The target is a putative membrane protein from Photobacterium, or possibly one domain of it.

Target sequence: MVPASDLELSFTGDCWIDIRDANGKRLDTGIKKAGDVLKLDGAEPFKVVLGAPGVVTMSYQGKPVDLSRYPAGKVARLKLPQ

Starting minibinder, 73 residues: EEEEEEEEDEEEEELDEALDEIIAPMWMAMFRRLKAATGLSDKTVNRITAPAMDAFRRVVKRIARRARRRLKN

In silico complex, binder last:
């Protein structure tokens, strides 16, 4: 059985990201563009930094993560699981 | 004897937040200029720029910690 990805992100615009796992391992970082899709796995909890959360759609273990509480255009910092 | 160790953790988090706000637009601008100048793929430009930004954050944090200690003393 192939396990599902722990964390998936998709982007509708330019967004800087920095995603690390519990061990401090950097799973992905850099500038993402509209149409980019990431599928990441690692040790929980994840530390996620999104430069522009308004252009990001993210799911954790197949369930959508609510990013609407973060101001668009401001950096969002969050941990998963919450 | 009661309240000093947690103060440093909060100050570190504040520094990381401030650096994130600085790095995000700076990295975006550098990314676009480098890609335009070289014609390289997004993946390649990220691979080039990510270590540079990591080093920048590390150096700034080291200097900021040292400066903060001098002001505190």
């Amino acid at each position: 059985m192939v396990p599902a990805s722990d964390l998936e992100l998709s982007f509708t615009g330019d967004c800087w990201i920095d995603i690390r796992d519990a061990n401090g391992k950097r799973l992905d970082t850099g500038i993402k563009k509209a149409g980019d899709v990431l599928k990441l796995d690692g040790a929980e909890p994840f530390k996620v930094v999104l430069g522009a959360p308004g252009v990001v759609t993210m799911s954790y273990q197949g369930k959508p993560v609510d990013l609407s509480r973060y101001p668009a255009g401001k950096v969002a910092r969050l941990k998963l699981p919450q | 004897e009661e309240e000093e160790e947690e103060e440093e953790d909060e100050e570190e988090e504040e520094l990381d937040e401030a650096l994130d706000e600085i790095i995000a637009p700076m990295w975006m601008a550098m990314f676009r200029r480098l890609k335009a100048a070289t014609g390289l793929s997004d993946k390649t430009v990220n691979r080039i720029t990510a270590p540079a930004m990591d080093a920048f954050r590390r150096v700034v944090k080291r200097i900021a910690r040292r400066a903060r200690r001098r002001l505190k003393n």

The site spans strands and loops of the target. Trp16, Ile31, Val49 and Val75 offer nonpolar surface, accompanied by charged residues such as Arg26 and Arg77, and the binder meets them with two helices. All structures and binding outcomes here come from computation, not experiment. Each variant is made from the baseline, the best design so far, and its substitutions carry forward only if it improves on that baseline.

## Position 20

Problem: What does Asp20→Ser do in the binder's first helix?

Solution: It is predicted to destabilize the complex. Asp20 forms a salt bridge with target Arg77 and rests against target Trp16, Val49 and Val75. The variant cannot be placed reliably, but a short, neutral serine would presumably forfeit that charge pairing.

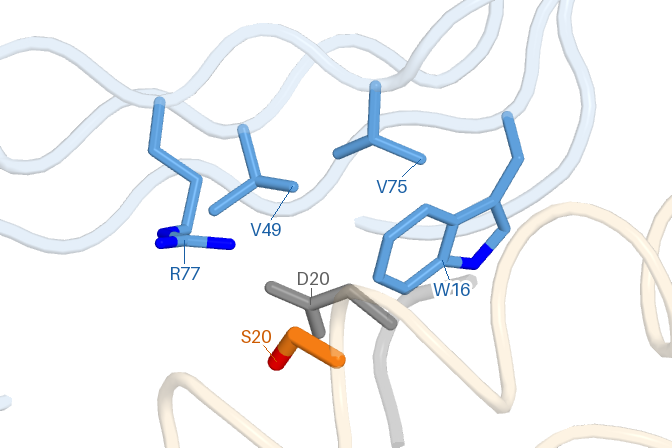
Asp20→Ser beside target Trp16, Val49, Val75 and Arg77, with the old side chain gray, the new one orange and target residues blue. Each close-up shows one of several predicted models, with close polar atoms joined by dashes; the text follows the consensus of the predictions, so the two can differ.

## Position 17

Problem: How does Glu17→Gln, one turn earlier, fare?

Solution: It brings a predicted gain and joins the baseline. Glutamine keeps the contact with target Arg77 and adds a hydrogen bond to the backbone of target Val75, plausibly because its amide can act as a donor. Binder Glu13 and Asp16 also gain salt bridges to that arginine.

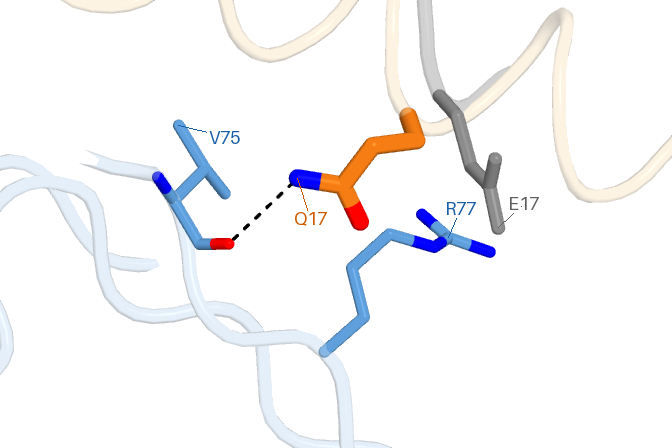
Glu17→Gln with target Val75 and Arg77.

## Positions 13 and 46

Problem: What follows from Glu13→Asp/Asn46→Leu, one substitution in each helix?

Solution: A large predicted loss follows, with no dependable pose. In the baseline, Glu13 pairs with target Arg77, while Asn46 touches target Gly30 and hydrogen-bonds to the backbone of target Ile31. Aspartate has less reach and leucine's side chain cannot hydrogen-bond, so either could be responsible.

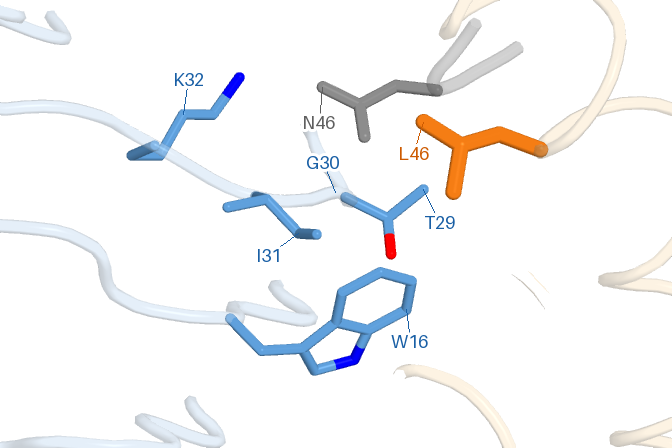
Asn46→Leu with target Trp16, Thr29, Gly30, Ile31 and Lys32.

## Positions 21 and 49

Problem: What is the effect of Glu21→Gln/Thr49→Ile?

Solution: The pair is predicted to stabilize the complex greatly, and both are kept. Gln21 retains glutamate's packing and backbone hydrogen bond with target Val75 but leaves target Lys74. Binder position 49, in the second helix, has no lasting target contact before or after. Binder Asp16 loses its salt bridge and Gln17 its hydrogen bond, so the contacts do not explain the gain.

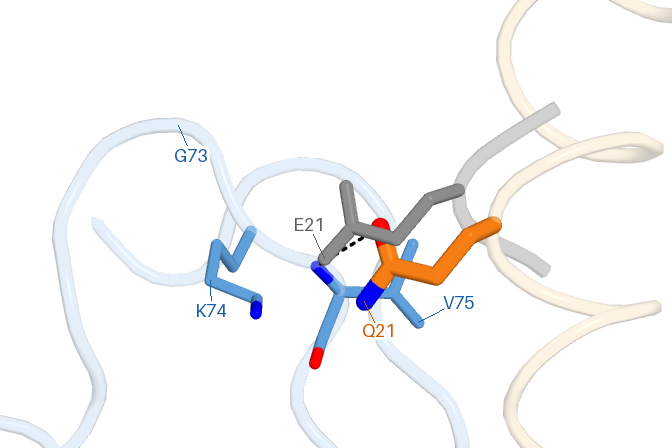
Glu21→Gln with target Gly73, Lys74 and Val75.

## Positions 31 and 32

Problem: How does the complex respond to Phe31→Ile/Arg32→Asp in the first helix?

Solution: It is predicted to be strongly destabilized. The new isoleucine still meets the target's Ile31, but binder position 32 loses its salt bridge to target Asp14. Reversing a charge near that acid is a likely cause, though the smaller side chain at 31 may contribute.

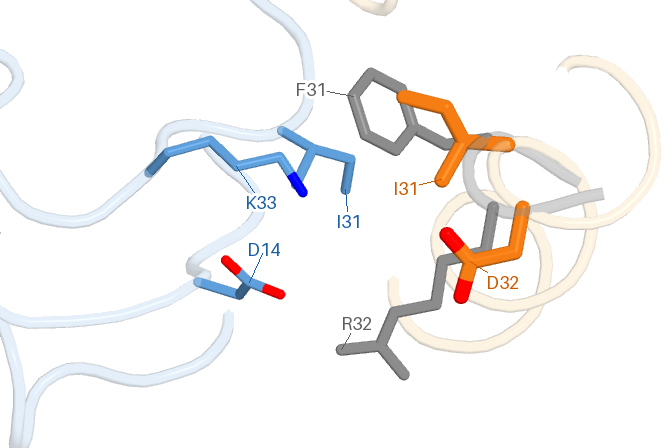
Phe31→Ile/Arg32→Asp with target Asp14, Ile31 and Lys33.

## Positions 27 and 46

Problem: What happens with Trp27→Thr/Asn46→Val?

Solution: The predicted loss is large, and no convincing arrangement emerges. Binder Trp27 lies across target Trp16, Thr29, Gly30 and Ile31, a surface probably too broad for threonine. Valine also removes the amide that bonds to the target backbone, so the two effects cannot be separated.

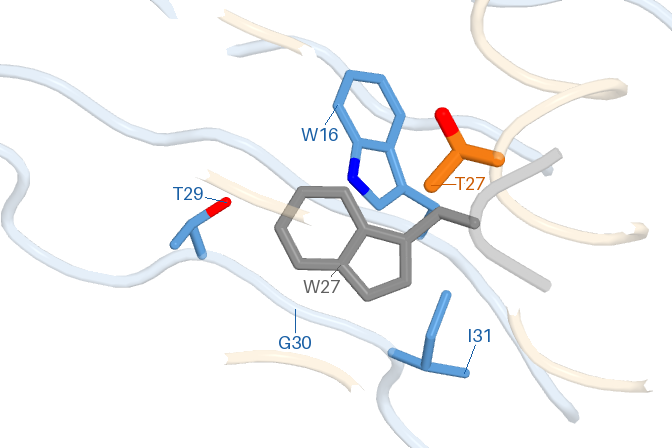
Trp27→Thr with target Trp16, Thr29, Gly30 and Ile31.

## Positions 27 and 68

Problem: Where does Trp27→Phe/Arg68→Ala leave the design?

Solution: Predicted stability is about the same, so the baseline stands. Phenylalanine keeps contact with target Trp16, Gly30 and Ile31, giving up Thr29, and position 68 engages the target in neither form. A smaller aromatic ring appears to cover enough of this patch.

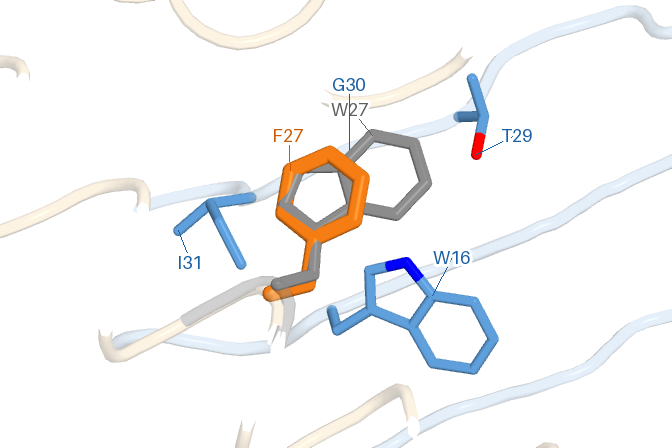
Trp27→Phe with target Trp16, Thr29, Gly30 and Ile31.

## Position 50

Problem: What does Ala50→Tyr do in the second helix?

Solution: It is predicted to destabilize the complex severely. Alanine only grazes target Arg26 and Thr29, and with tyrosine the binder has no trustworthy placement. The space there probably cannot hold a bulky ring.

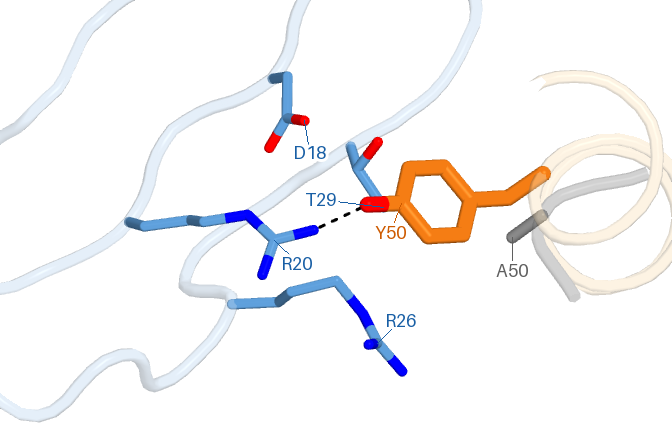
Ala50→Tyr with target Asp18, Arg20, Arg26 and Thr29.

## Positions 1 and 19

Problem: How does Glu1→Asn/Leu19→Val, at the binder's tip and in its first helix, compare?

Solution: It gives a predicted gain and becomes the baseline. Neither position holds a target contact before or after, yet binder Asp16 regains its salt bridge to target Arg77, and Gln17 its bond to the target Val75 backbone. The effect may be indirect, and could come from either substitution.

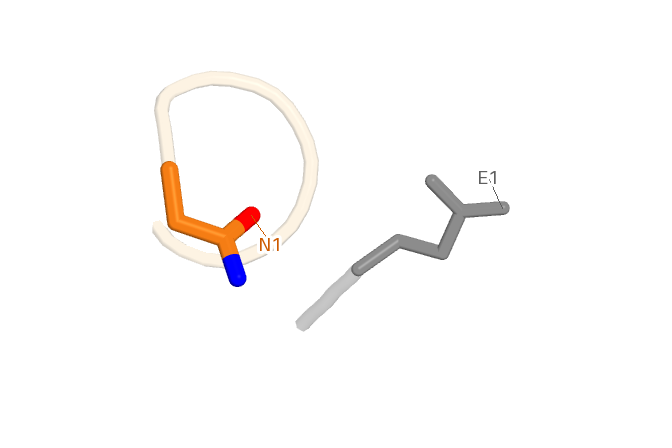
Glu1→Asn, with the old binder laid onto the new pose and no target residue near enough to draw.

## Position 5

Problem: What comes of Glu5→Asp, early in the first helix?

Solution: The prediction is essentially unchanged, and the substitution is not kept. Neither acid makes steady contact with the target. Binder Met28 picks up a contact with target Cys15, without evident benefit.

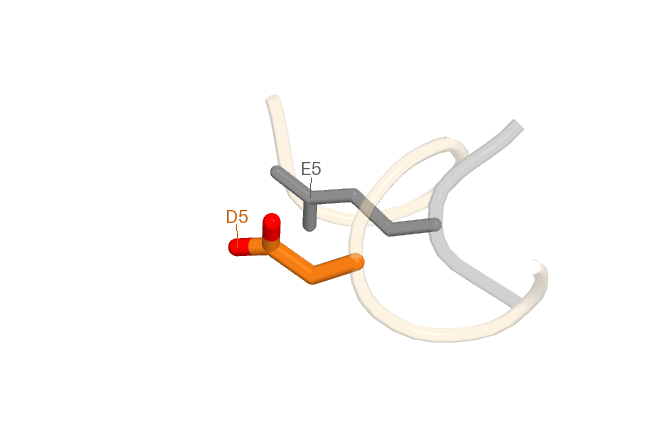
Glu5→Asp, with no target residue near enough to draw.

## Positions 10 and 16

Problem: How does Glu10→Pro/Asp16→Asn affect the complex?

Solution: It produces a large predicted loss. Asn16 still touches target Arg77 but cannot form the salt bridge, and binder Arg57 now lies near that like-charged residue. Position 10 has no steady target contact, though proline could disturb the helix. Both substitutions may matter.

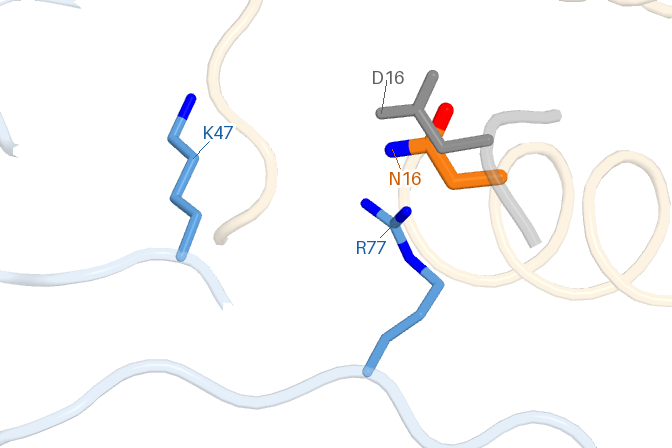
Asp16→Asn with target Lys47 and Arg77.

## Position 57

Problem: What is the result of Arg57→Met in the second helix?

Solution: Strong destabilization is predicted. Neutral methionine loses the salt bridge to target Asp18. Although some contacts appear elsewhere, binder Ile23 and Trp27 come off target Trp16, and Asp20 off target Val49. The bridge may therefore help seat the whole binder.

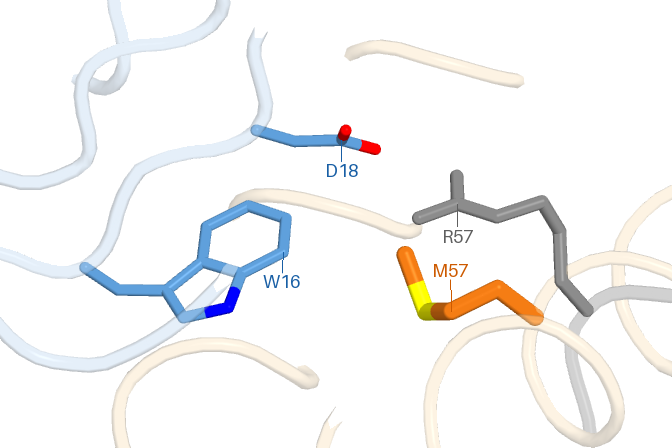
Arg57→Met with target Trp16 and Asp18.

## Positions 13 and 27

Problem: How does Glu13→Arg/Trp27→Phe fare?

Solution: It suffers a large predicted loss and yields no reliable pose. Phenylalanine was tolerated earlier against the target's Trp16 and Ile31, so suspicion falls on Arg13, which replaces a partner of target Arg77 with a like charge. This variant does not isolate that effect.

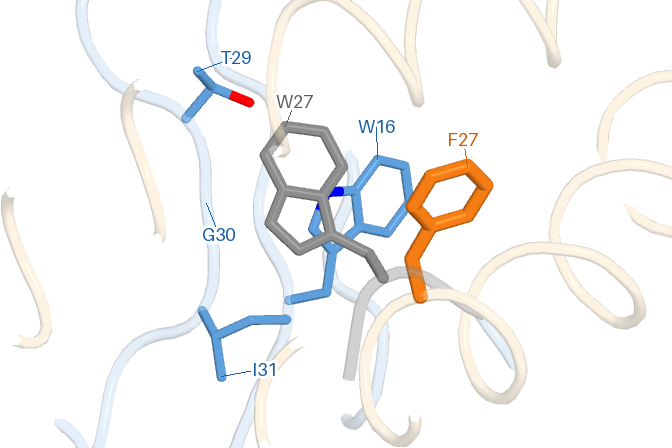
Trp27→Phe with target Trp16, Thr29, Gly30 and Ile31.

## Positions 5 and 23

Problem: What does Glu5→Asp/Ile23→Thr do?

Solution: It is predicted to destabilize the complex sharply. Asp5 alone was neutral, which points to position 23. Isoleucine leans on target Trp16, whereas the smaller, more polar threonine does not. Binder Trp27 also loses target Thr29 and Gly30, suggesting that Ile23 supports neighboring packing.

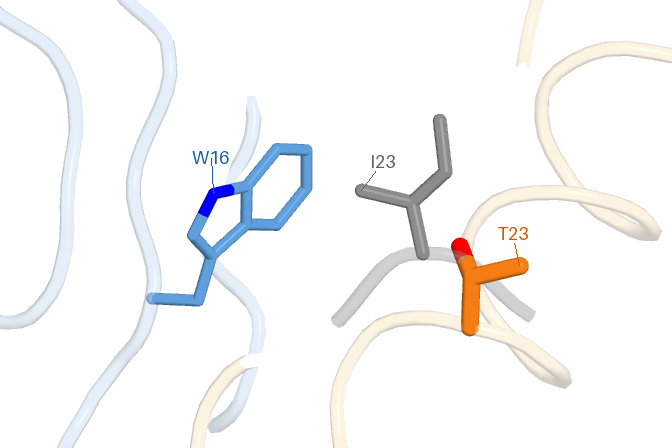
Ile23→Thr with target Trp16.

## Positions 5 and 61

Problem: What follows from Glu5→Asp/Lys61→Arg?

Solution: Predicted stability holds roughly level, and the baseline stays. Both substitutions preserve charge at positions without lasting target contacts, which may explain why so little changes.

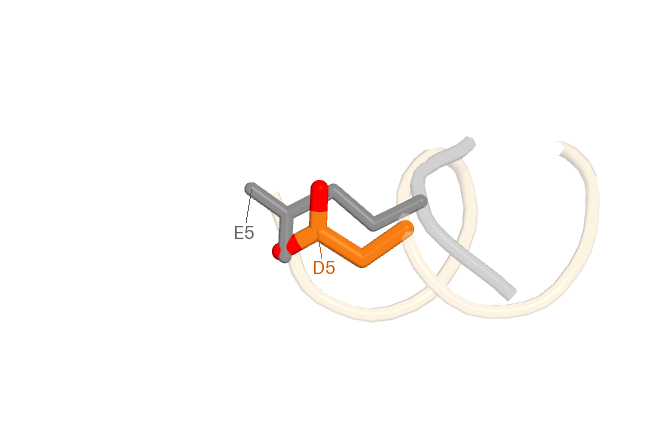
Glu5→Asp, with no target residue within drawing range.

## Positions 24 and 31

Problem: What happens with Ala24→Met/Phe31→Leu in the first helix?

Solution: The outcome is a large predicted loss. Met24 touches target Trp16 as alanine did, but binder Ile23 and Trp27 lose that ring, and Leu31 only brushes target Ile31. Methionine may crowd out its neighbors while leucine supplies less surface, though neither is tested alone.

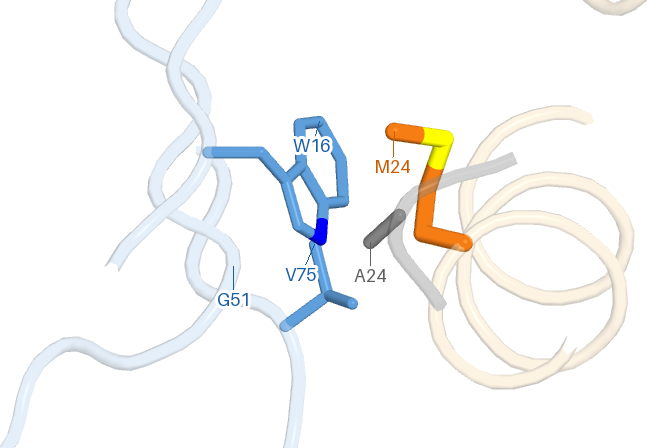
Ala24→Met with target Trp16, Gly51 and Val75.

## What the target wants

The best design carries Glu1→Asn/Glu17→Gln/Leu19→Val/Glu21→Gln/Thr49→Ile. It is predicted to form a far more stable complex than the starting binder, with a confidently modelled interface.

Final sequence: NEEEEEEEDEEEEELDQAVDQIIAPMWMAMFRRLKAATGLSDKTVNRIIAPAMDAFRRVVKRIARRARRRLKN

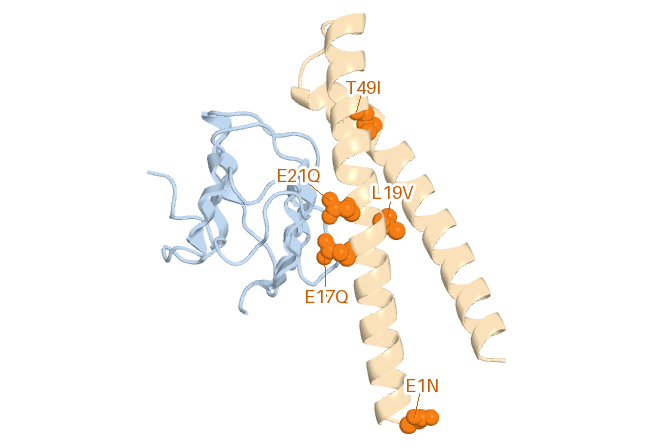
The whole final complex, with the target pale blue, the binder pale orange and side chains that differ from the start as orange spheres.

The predictions favor a nonpolar center, with binder Ile23, a small Ala24 and an aromatic residue at 27 against target Trp16, and Met28 and Phe31 against target Ile31. Around it they favor complementary charges: acids at binder positions 13, 16 and 20 for target Arg77, and arginines at 32 and 57 for target Asp14 and Asp18. Binder Asp42 and Asp54 also pair with target Lys33 and Arg26, though neither is varied. Amides at binder positions 17, 21 and 46 supply hydrogen bonds to the target backbone.

The predictions argue most directly against removing the charge at binder position 20 or 57, placing a bulky ring at 50, or making 23 small and polar. With less certainty, because the substitutions came in pairs, they also disfavor charge reversal at 13 or 32, a neutral residue at 16, proline at 10, extra bulk at 24, loss of the ring at 27 or 31, and a nonpolar side chain at 46.